# Side chains at the interface of a minibinder and a Nudix protein

Our target is a Nudix/MutT family protein from Chlorobiaceae.

Target sequence: MLMPKATVGAIIHPSESERSTILLTRRNVNPFKDHWCLPGGHIDDYESVENAVVREVKEETNLDFAPETFVGWFEEIFPEHNFHAVALVFAGTGSGALQSQPEEVADMAWFALDDALSMPIAFTHNLVLQHYARSLEK

Starting minibinder: QELERSPLESLKKSGGILEALKRQVALAIPVFIDKPEEYLKGLDRREERYLKEAESEEEREEVREAFREAKEEFRRLVEERRRRQ

Predicted structure:
Amino acid sequence: MLMPKATVGAIIHPSESERSTILLTRRNVNPFKDHWCLPGGHIDDYESVENAVVREVKEETNLDFAPETFVGWFEEIFPEHNFHAVALVFAGTGSGALQSQPEEVADMAWFALDDALSMPIAFTHNLVLQHYARSLEK
Amino acid sequence: QELERSPLESLKKSGGILEALKRQVALAIPVFIDKPEEYLKGLDRREERYLKEAESEEEREEVREAFREAKEEFRRLVEERRRRQ
């Protein structure tokens, strides 16, 4: 029986002064292969949410992610992909040099946030980015 | 040392600008079928940004042609999807 999982996602800026730019990764695995998405993944057993997001960003991108803001939680319900999770999303800065993990990540690039809002993004990450963009305007 | 990768560079490395955009267009249909003008406006903004990033007139011409074809393909797919509903 499929049980819902907890996942994390990261909205990563290259610096505090560049909040209009975010890092996306292009998936090399299903579900949503070839879609751009936020770096992230499952929370390991006994792992805190903040440790999970820092670890996943490091594993996928080699960046040292500093979570600054909790953006919110988002449902990811895709029975056709046998996938059910609640994603906990943080925004912050990433430092270091990008290095991809090619088994899971086909590509990485820094996108203008406005451009990402009109792209086909994996999971419910379109909604995540819309929510985040609105929050920056307040 | 390690490259800061721009979206245009990613498209070029993914088999060329047009081929990469066509893959994105195919993926965009289920997401943007109910708001197609939003996607098309997004393509216009991305084209403008990539034209500024391009380093030669030959590359700019490639970007313009790729985006023109991507917009045409998206419009075609949207109309096909709606006629079958």

Every structure and binding effect here is a computed prediction, and none has been measured.

## The N-terminal loop and the start of helix 1

We begin with R5->F. In the binder's N-terminal loop, R5 forms a salt bridge with target D107 and a backbone hydrogen bond with target W110. The result is a large predicted gain, and this candidate becomes the incumbent, the design we build on.

The binder shifts, and F5 lies against target P14, E18 and W110. Binder L3 and E4 also engage W110, while binder S10 trades its bond to target D107 for contact with A109. An aromatic ring on this patch is probably worth more than a salt bridge competing with water.

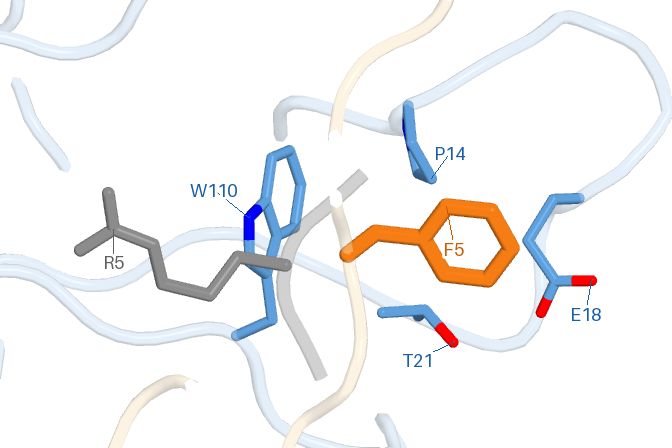
R5->F beside target P14, E18, T21 and W110, with the old side chain gray, the new one orange and target residues blue. Here and below, any dashes link polar atoms that lie close in one sampled model; the description keeps to bonds found in a majority of the models.

Now try F5->I, putting a branched aliphatic side chain where the ring meets target P14, E18 and W110. Predicted binding is greatly reduced. The binder moves again, and I5 makes only a backbone hydrogen bond with W110. Being hydrophobic is apparently insufficient here: the patch seems to need a broad, flat surface.

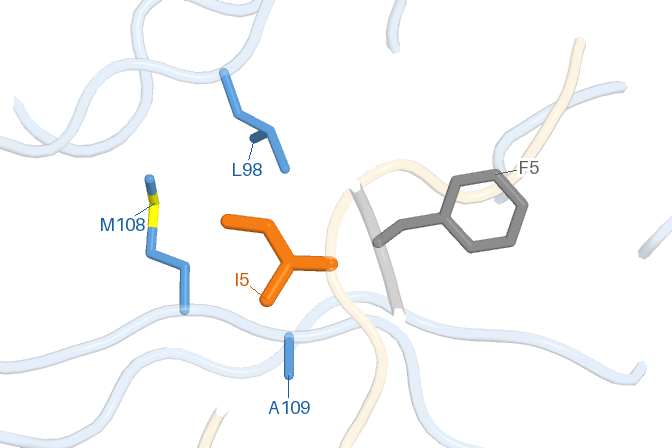
F5->I, with target L98, M108 and A109.

Next door, binder S6 only grazes target W110, and S6->T adds a methyl group to it. This candidate is predicted to bind much more weakly. No reliable bound arrangement emerges, and so faint a contact hardly explains why. Perhaps threonine's branching disturbs the turn into helix 1.

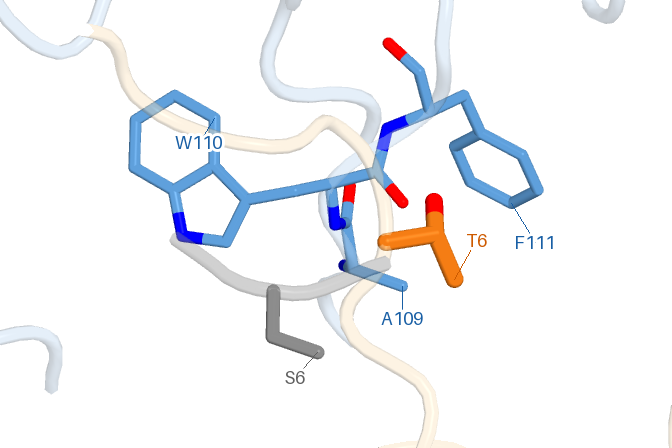
S6->T overlaid on the incumbent's pose, near target A109, W110 and F111.

What about P7->G? This proline in binder helix 1 rests against target W110 and F111. The change brings a large predicted loss. In a shifted pose, G7 makes a backbone hydrogen bond with W110, but the ring's packing is gone and binder F5 loses target P14. Proline likely supplies both contact surface and rigidity, and glycine offers little of either.

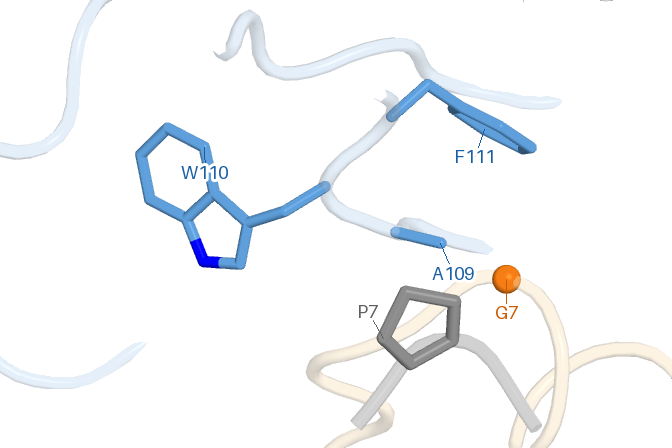
P7->G, with target A109, W110 and F111.

## Helices 1 and 2

Move to binder helix 2, where Q24 touches target W36. Q24->Y offers that tryptophan an aromatic neighbor. Predicted affinity decreases sharply, and the binder has no well-defined placement. Aromatic rings often pair well, but tyrosine may be too bulky or rigid for this space.

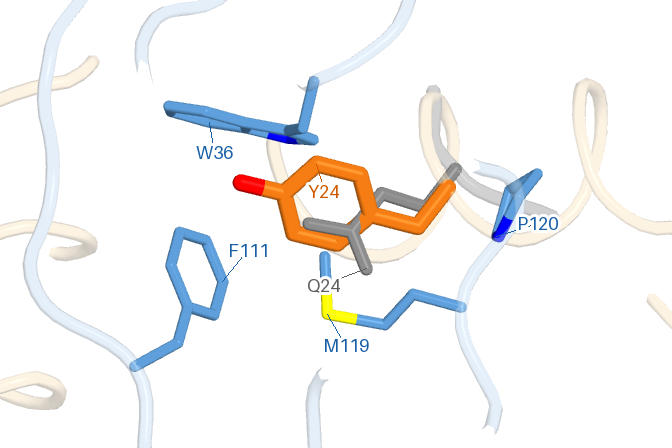
Q24->Y overlaid on the incumbent's pose, near target W36, F111, M119 and P120.

Back in helix 1, S10->D puts a charge on a residue that touches target A109 and hydrogen-bonds to the backbone of target W110. The change is predicted to be very harmful, leaving the complex uncertain. Serine's hydroxyl can donate a hydrogen bond, which a carboxylate cannot, and pulling that charge out of water is probably costly.

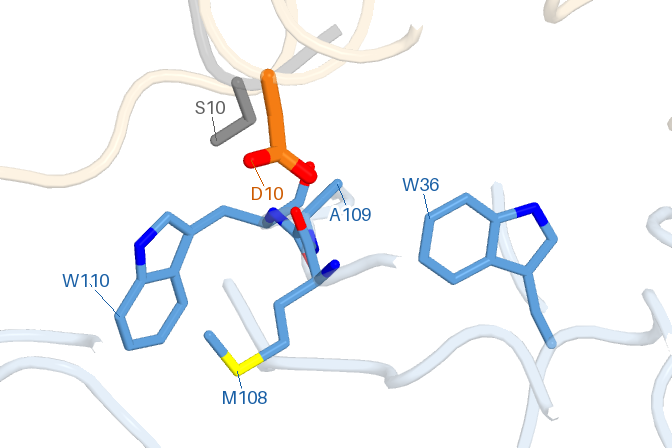
S10->D overlaid on the incumbent's pose, near target W36, M108, A109 and W110.

S10->T keeps a hydroxyl at the same contact with target A109 and W110, and adds a methyl group. This candidate is also predicted to bind far more weakly, with no dependable pose. Taking the two changes together, we can infer a tight spot that suits serine's small size.

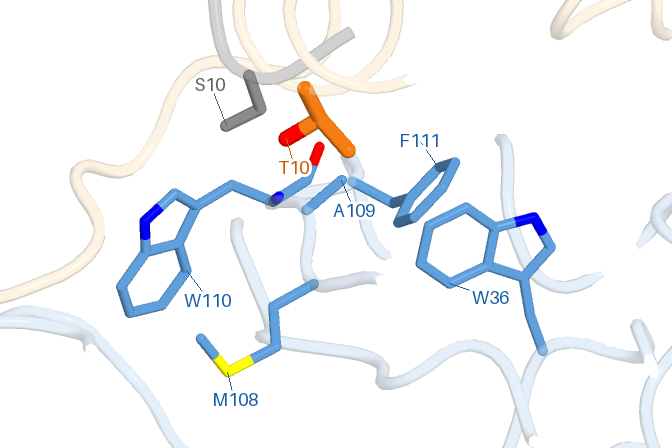
S10->T overlaid on the incumbent's pose, near target W36, M108, A109, W110 and F111.

In helix 2, binder F32 leans on target S118. F32->M replaces its ring with a flexible, nonpolar chain. We get a large predicted loss, and the binder cannot be placed with confidence. The S118 contact alone says little about why, though the ring may also help brace the binder's own fold.

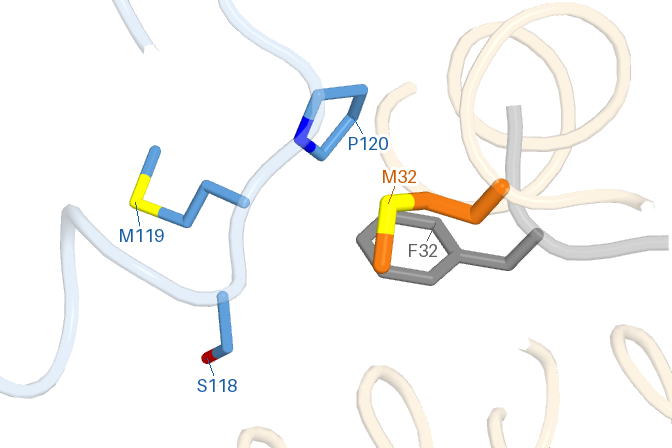
F32->M, with target S118, M119 and P120.

Return to binder Q24, against target W36. Q24->K introduces a positive charge, which can in principle attract the face of a tryptophan ring. Predicted binding is strongly reduced. We have no trustworthy pose to inspect, but lysine's charge or its longer reach could be at fault.

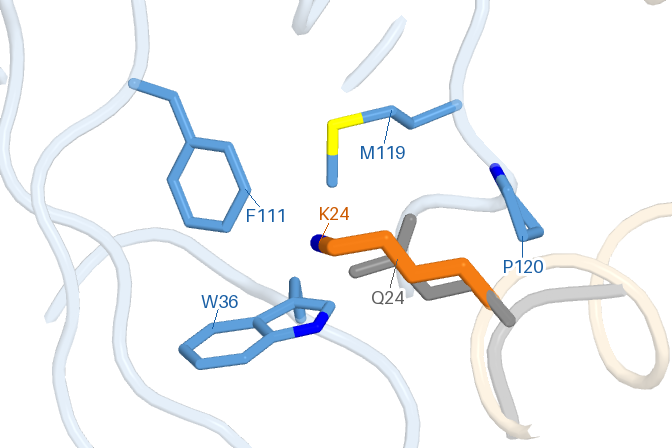
Q24->K overlaid on the incumbent's pose, near target W36, F111, M119 and P120.

## The tip of the N-terminal loop

Binder L3 nestles against target P14, L63 and W110, and L3->Y makes it aromatic. Predicted affinity decreases, though less steeply than in the losses so far. Y3 finds no lasting contact with the target. Leucine presumably fits this nonpolar patch in a way that the longer, hydroxyl-tipped ring cannot.

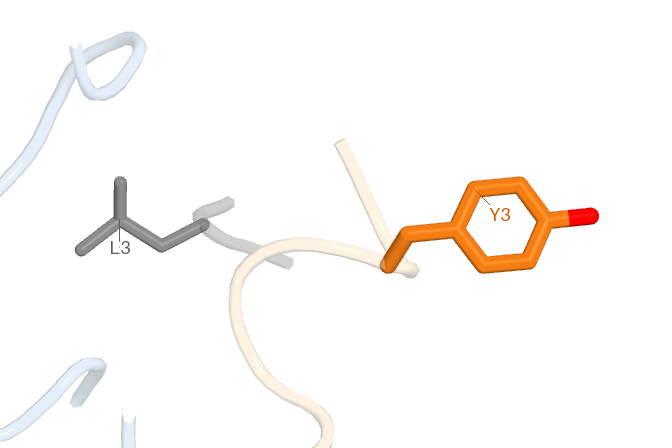
L3->Y, with no target residue close enough to be drawn.

## Helices 2 and 3

Our incumbent still carries only R5->F. Now Q24->R brings a flat, positively charged guanidinium group to the position touching target W36. This is predicted to be very harmful, and no convincing complex forms. Arginine and lysine agree, suggesting that long, positive side chains are a poor match here.

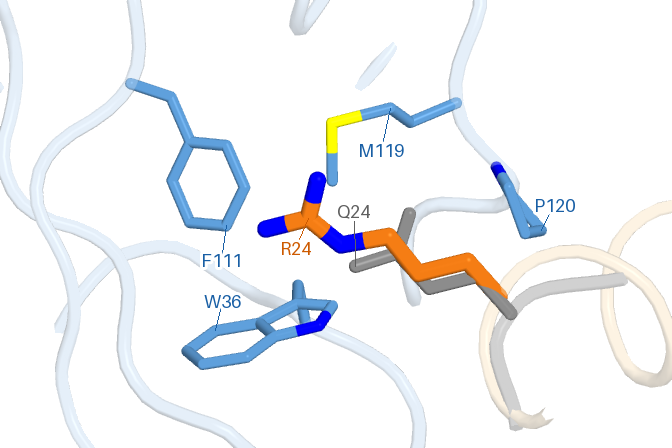
Q24->R overlaid on the incumbent's pose, near target W36, F111, M119 and P120.

The neighboring binder residue, R23, touches target R26 and D34, placing two arginines close together. R23->D reverses the binder's charge there. The candidate is predicted to bind much more weakly, and its placement is unresolved. Any relief from repulsion may be outweighed by losing arginine's reach and putting an acid near D34. We have to weigh all of a residue's neighbors when we read a charge pair.

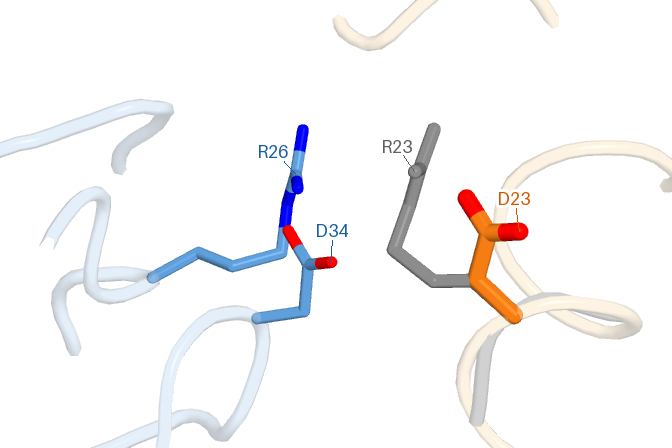
R23->D overlaid on the incumbent's pose, near target R26 and D34.

On helix 3, binder R49 lies against target A112 and D115 and forms a salt bridge with the latter. Consider R49->Y. The predicted loss is large, with no reliable docking arrangement. Tyrosine offers packing surface but cannot replace the ion pair, which is the likely problem.

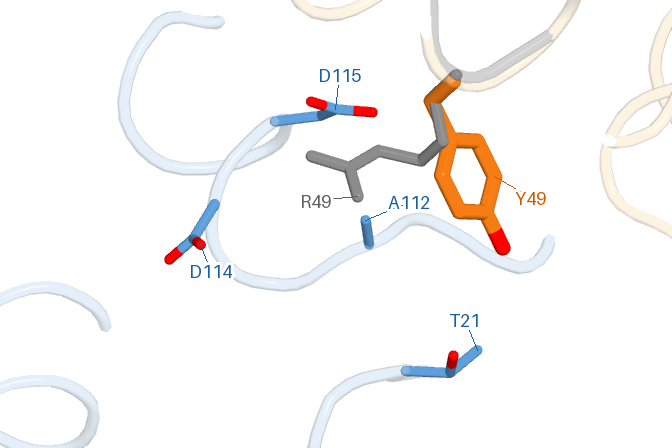
R49->Y overlaid on the incumbent's pose, near target T21, A112, D114 and D115.

Back on helix 2, Q24->E turns the amide touching target W36 into an acid of nearly the same shape. This candidate is predicted to bind much more tightly and becomes the incumbent, carrying both R5->F and Q24->E.

E24 now rests against target M119 and P120, and binder R46 also gains contact with M119. Glutamate may help helices 2 and 3 settle together on this target loop. It makes no salt bridge with the target, so the contacts leave the role of its charge unexplained.

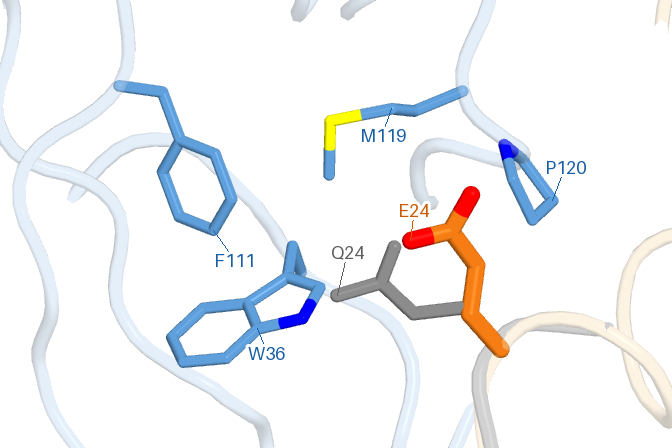
Q24->E, with target W36, F111, M119 and P120.

From this incumbent, R46->S shortens the helix 3 residue that touches target D115 and M119. Predicted affinity decreases greatly, and the pose becomes uncertain. Serine probably cannot span the gap to M119, and it removes a positive charge near the acidic D115.

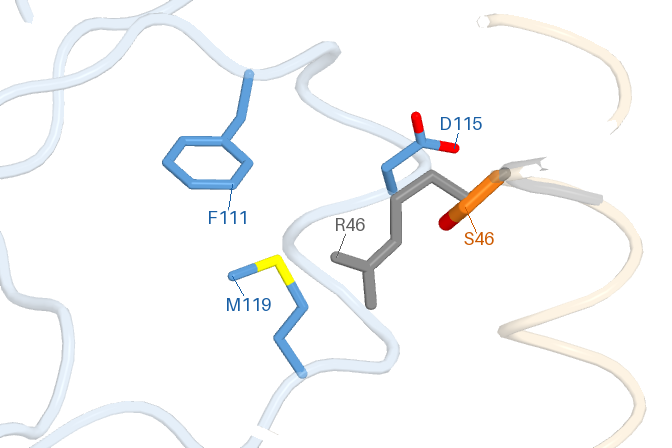
R46->S overlaid on the incumbent's pose, near target F111, D115 and M119.

With E24->N, the binder residue against target M119 and P120 becomes shorter and neutral. Predicted binding is much reduced. N24 still touches P120 but loses M119. Since glutamine has the length and also trails glutamate, this position may depend on both reach and negative charge.

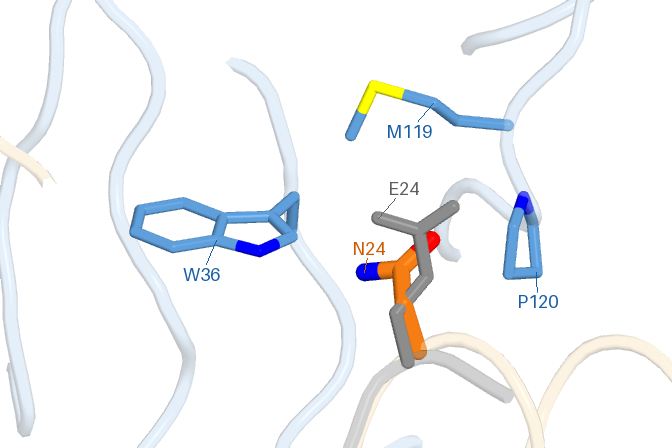
E24->N, with target W36, M119 and P120.

## The loop beside target W110

In the incumbent, binder F5 touches target P14, E18, T21 and W110. F5->W enlarges its ring system. Predicted binding is essentially unchanged, so the incumbent keeps F5. W5 touches the same residues, and binder L11 picks up target A109 without evident benefit. Either aromatic side chain seems to cover this patch adequately.

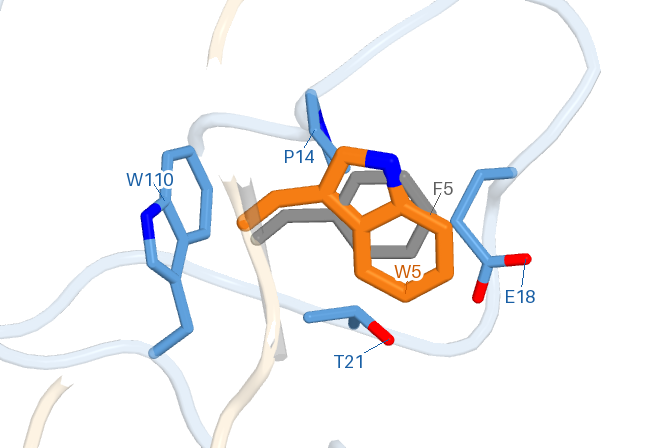
F5->W, with target P14, E18, T21 and W110.

## The interface as a whole

The best design carries R5->F and Q24->E, and it is predicted to bind far more tightly than the start, with a confidently modelled interface.

Its sequence: QELEFSPLESLKKSGGILEALKREVALAIPVFIDKPEEYLKGLDRREERYLKEAESEEEREEVREAFREAKEEFRRLVEERRRRQ

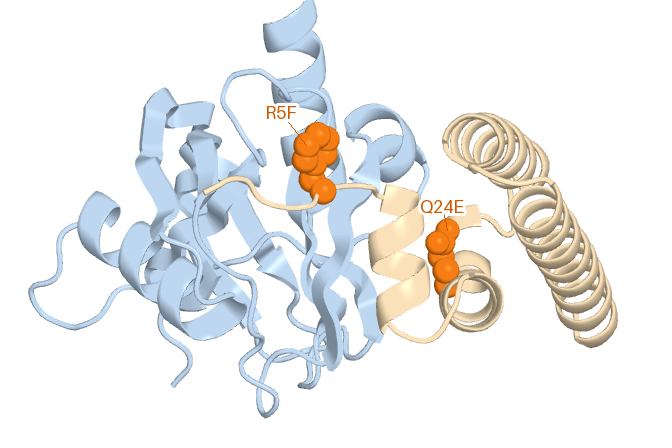
The whole final complex, with the target pale blue, the binder pale orange and the side chains from R5->F and Q24->E as orange spheres.

So what does this target want? Around target P14 and W110, the predictions favor shaped, nonpolar packing: leucine at binder position 3, phenylalanine or tryptophan at 5, and proline at 7. They favor keeping the binder's small serines at 6 and 10, with S10 hydrogen-bonded to the target's W110 backbone.

At target M119 and P120, they favor glutamate at binder position 24. Binder L27 and A28 also touch P120, though neither is tested here. Binder R46 and R49 supply long, positive side chains near target D115, and binder R23 and F32 each outperform the one replacement tried.

The predictions argue against tyrosine at binder position 3, arginine or isoleucine at 5, glycine at 7, and even modest extra bulk at 6 or 10. At 24, they disfavor positive charge, tyrosine and the neutral amides, and at 23, 46 and 49 they disfavor giving up arginine for the acidic, short or aromatic residue tried at each.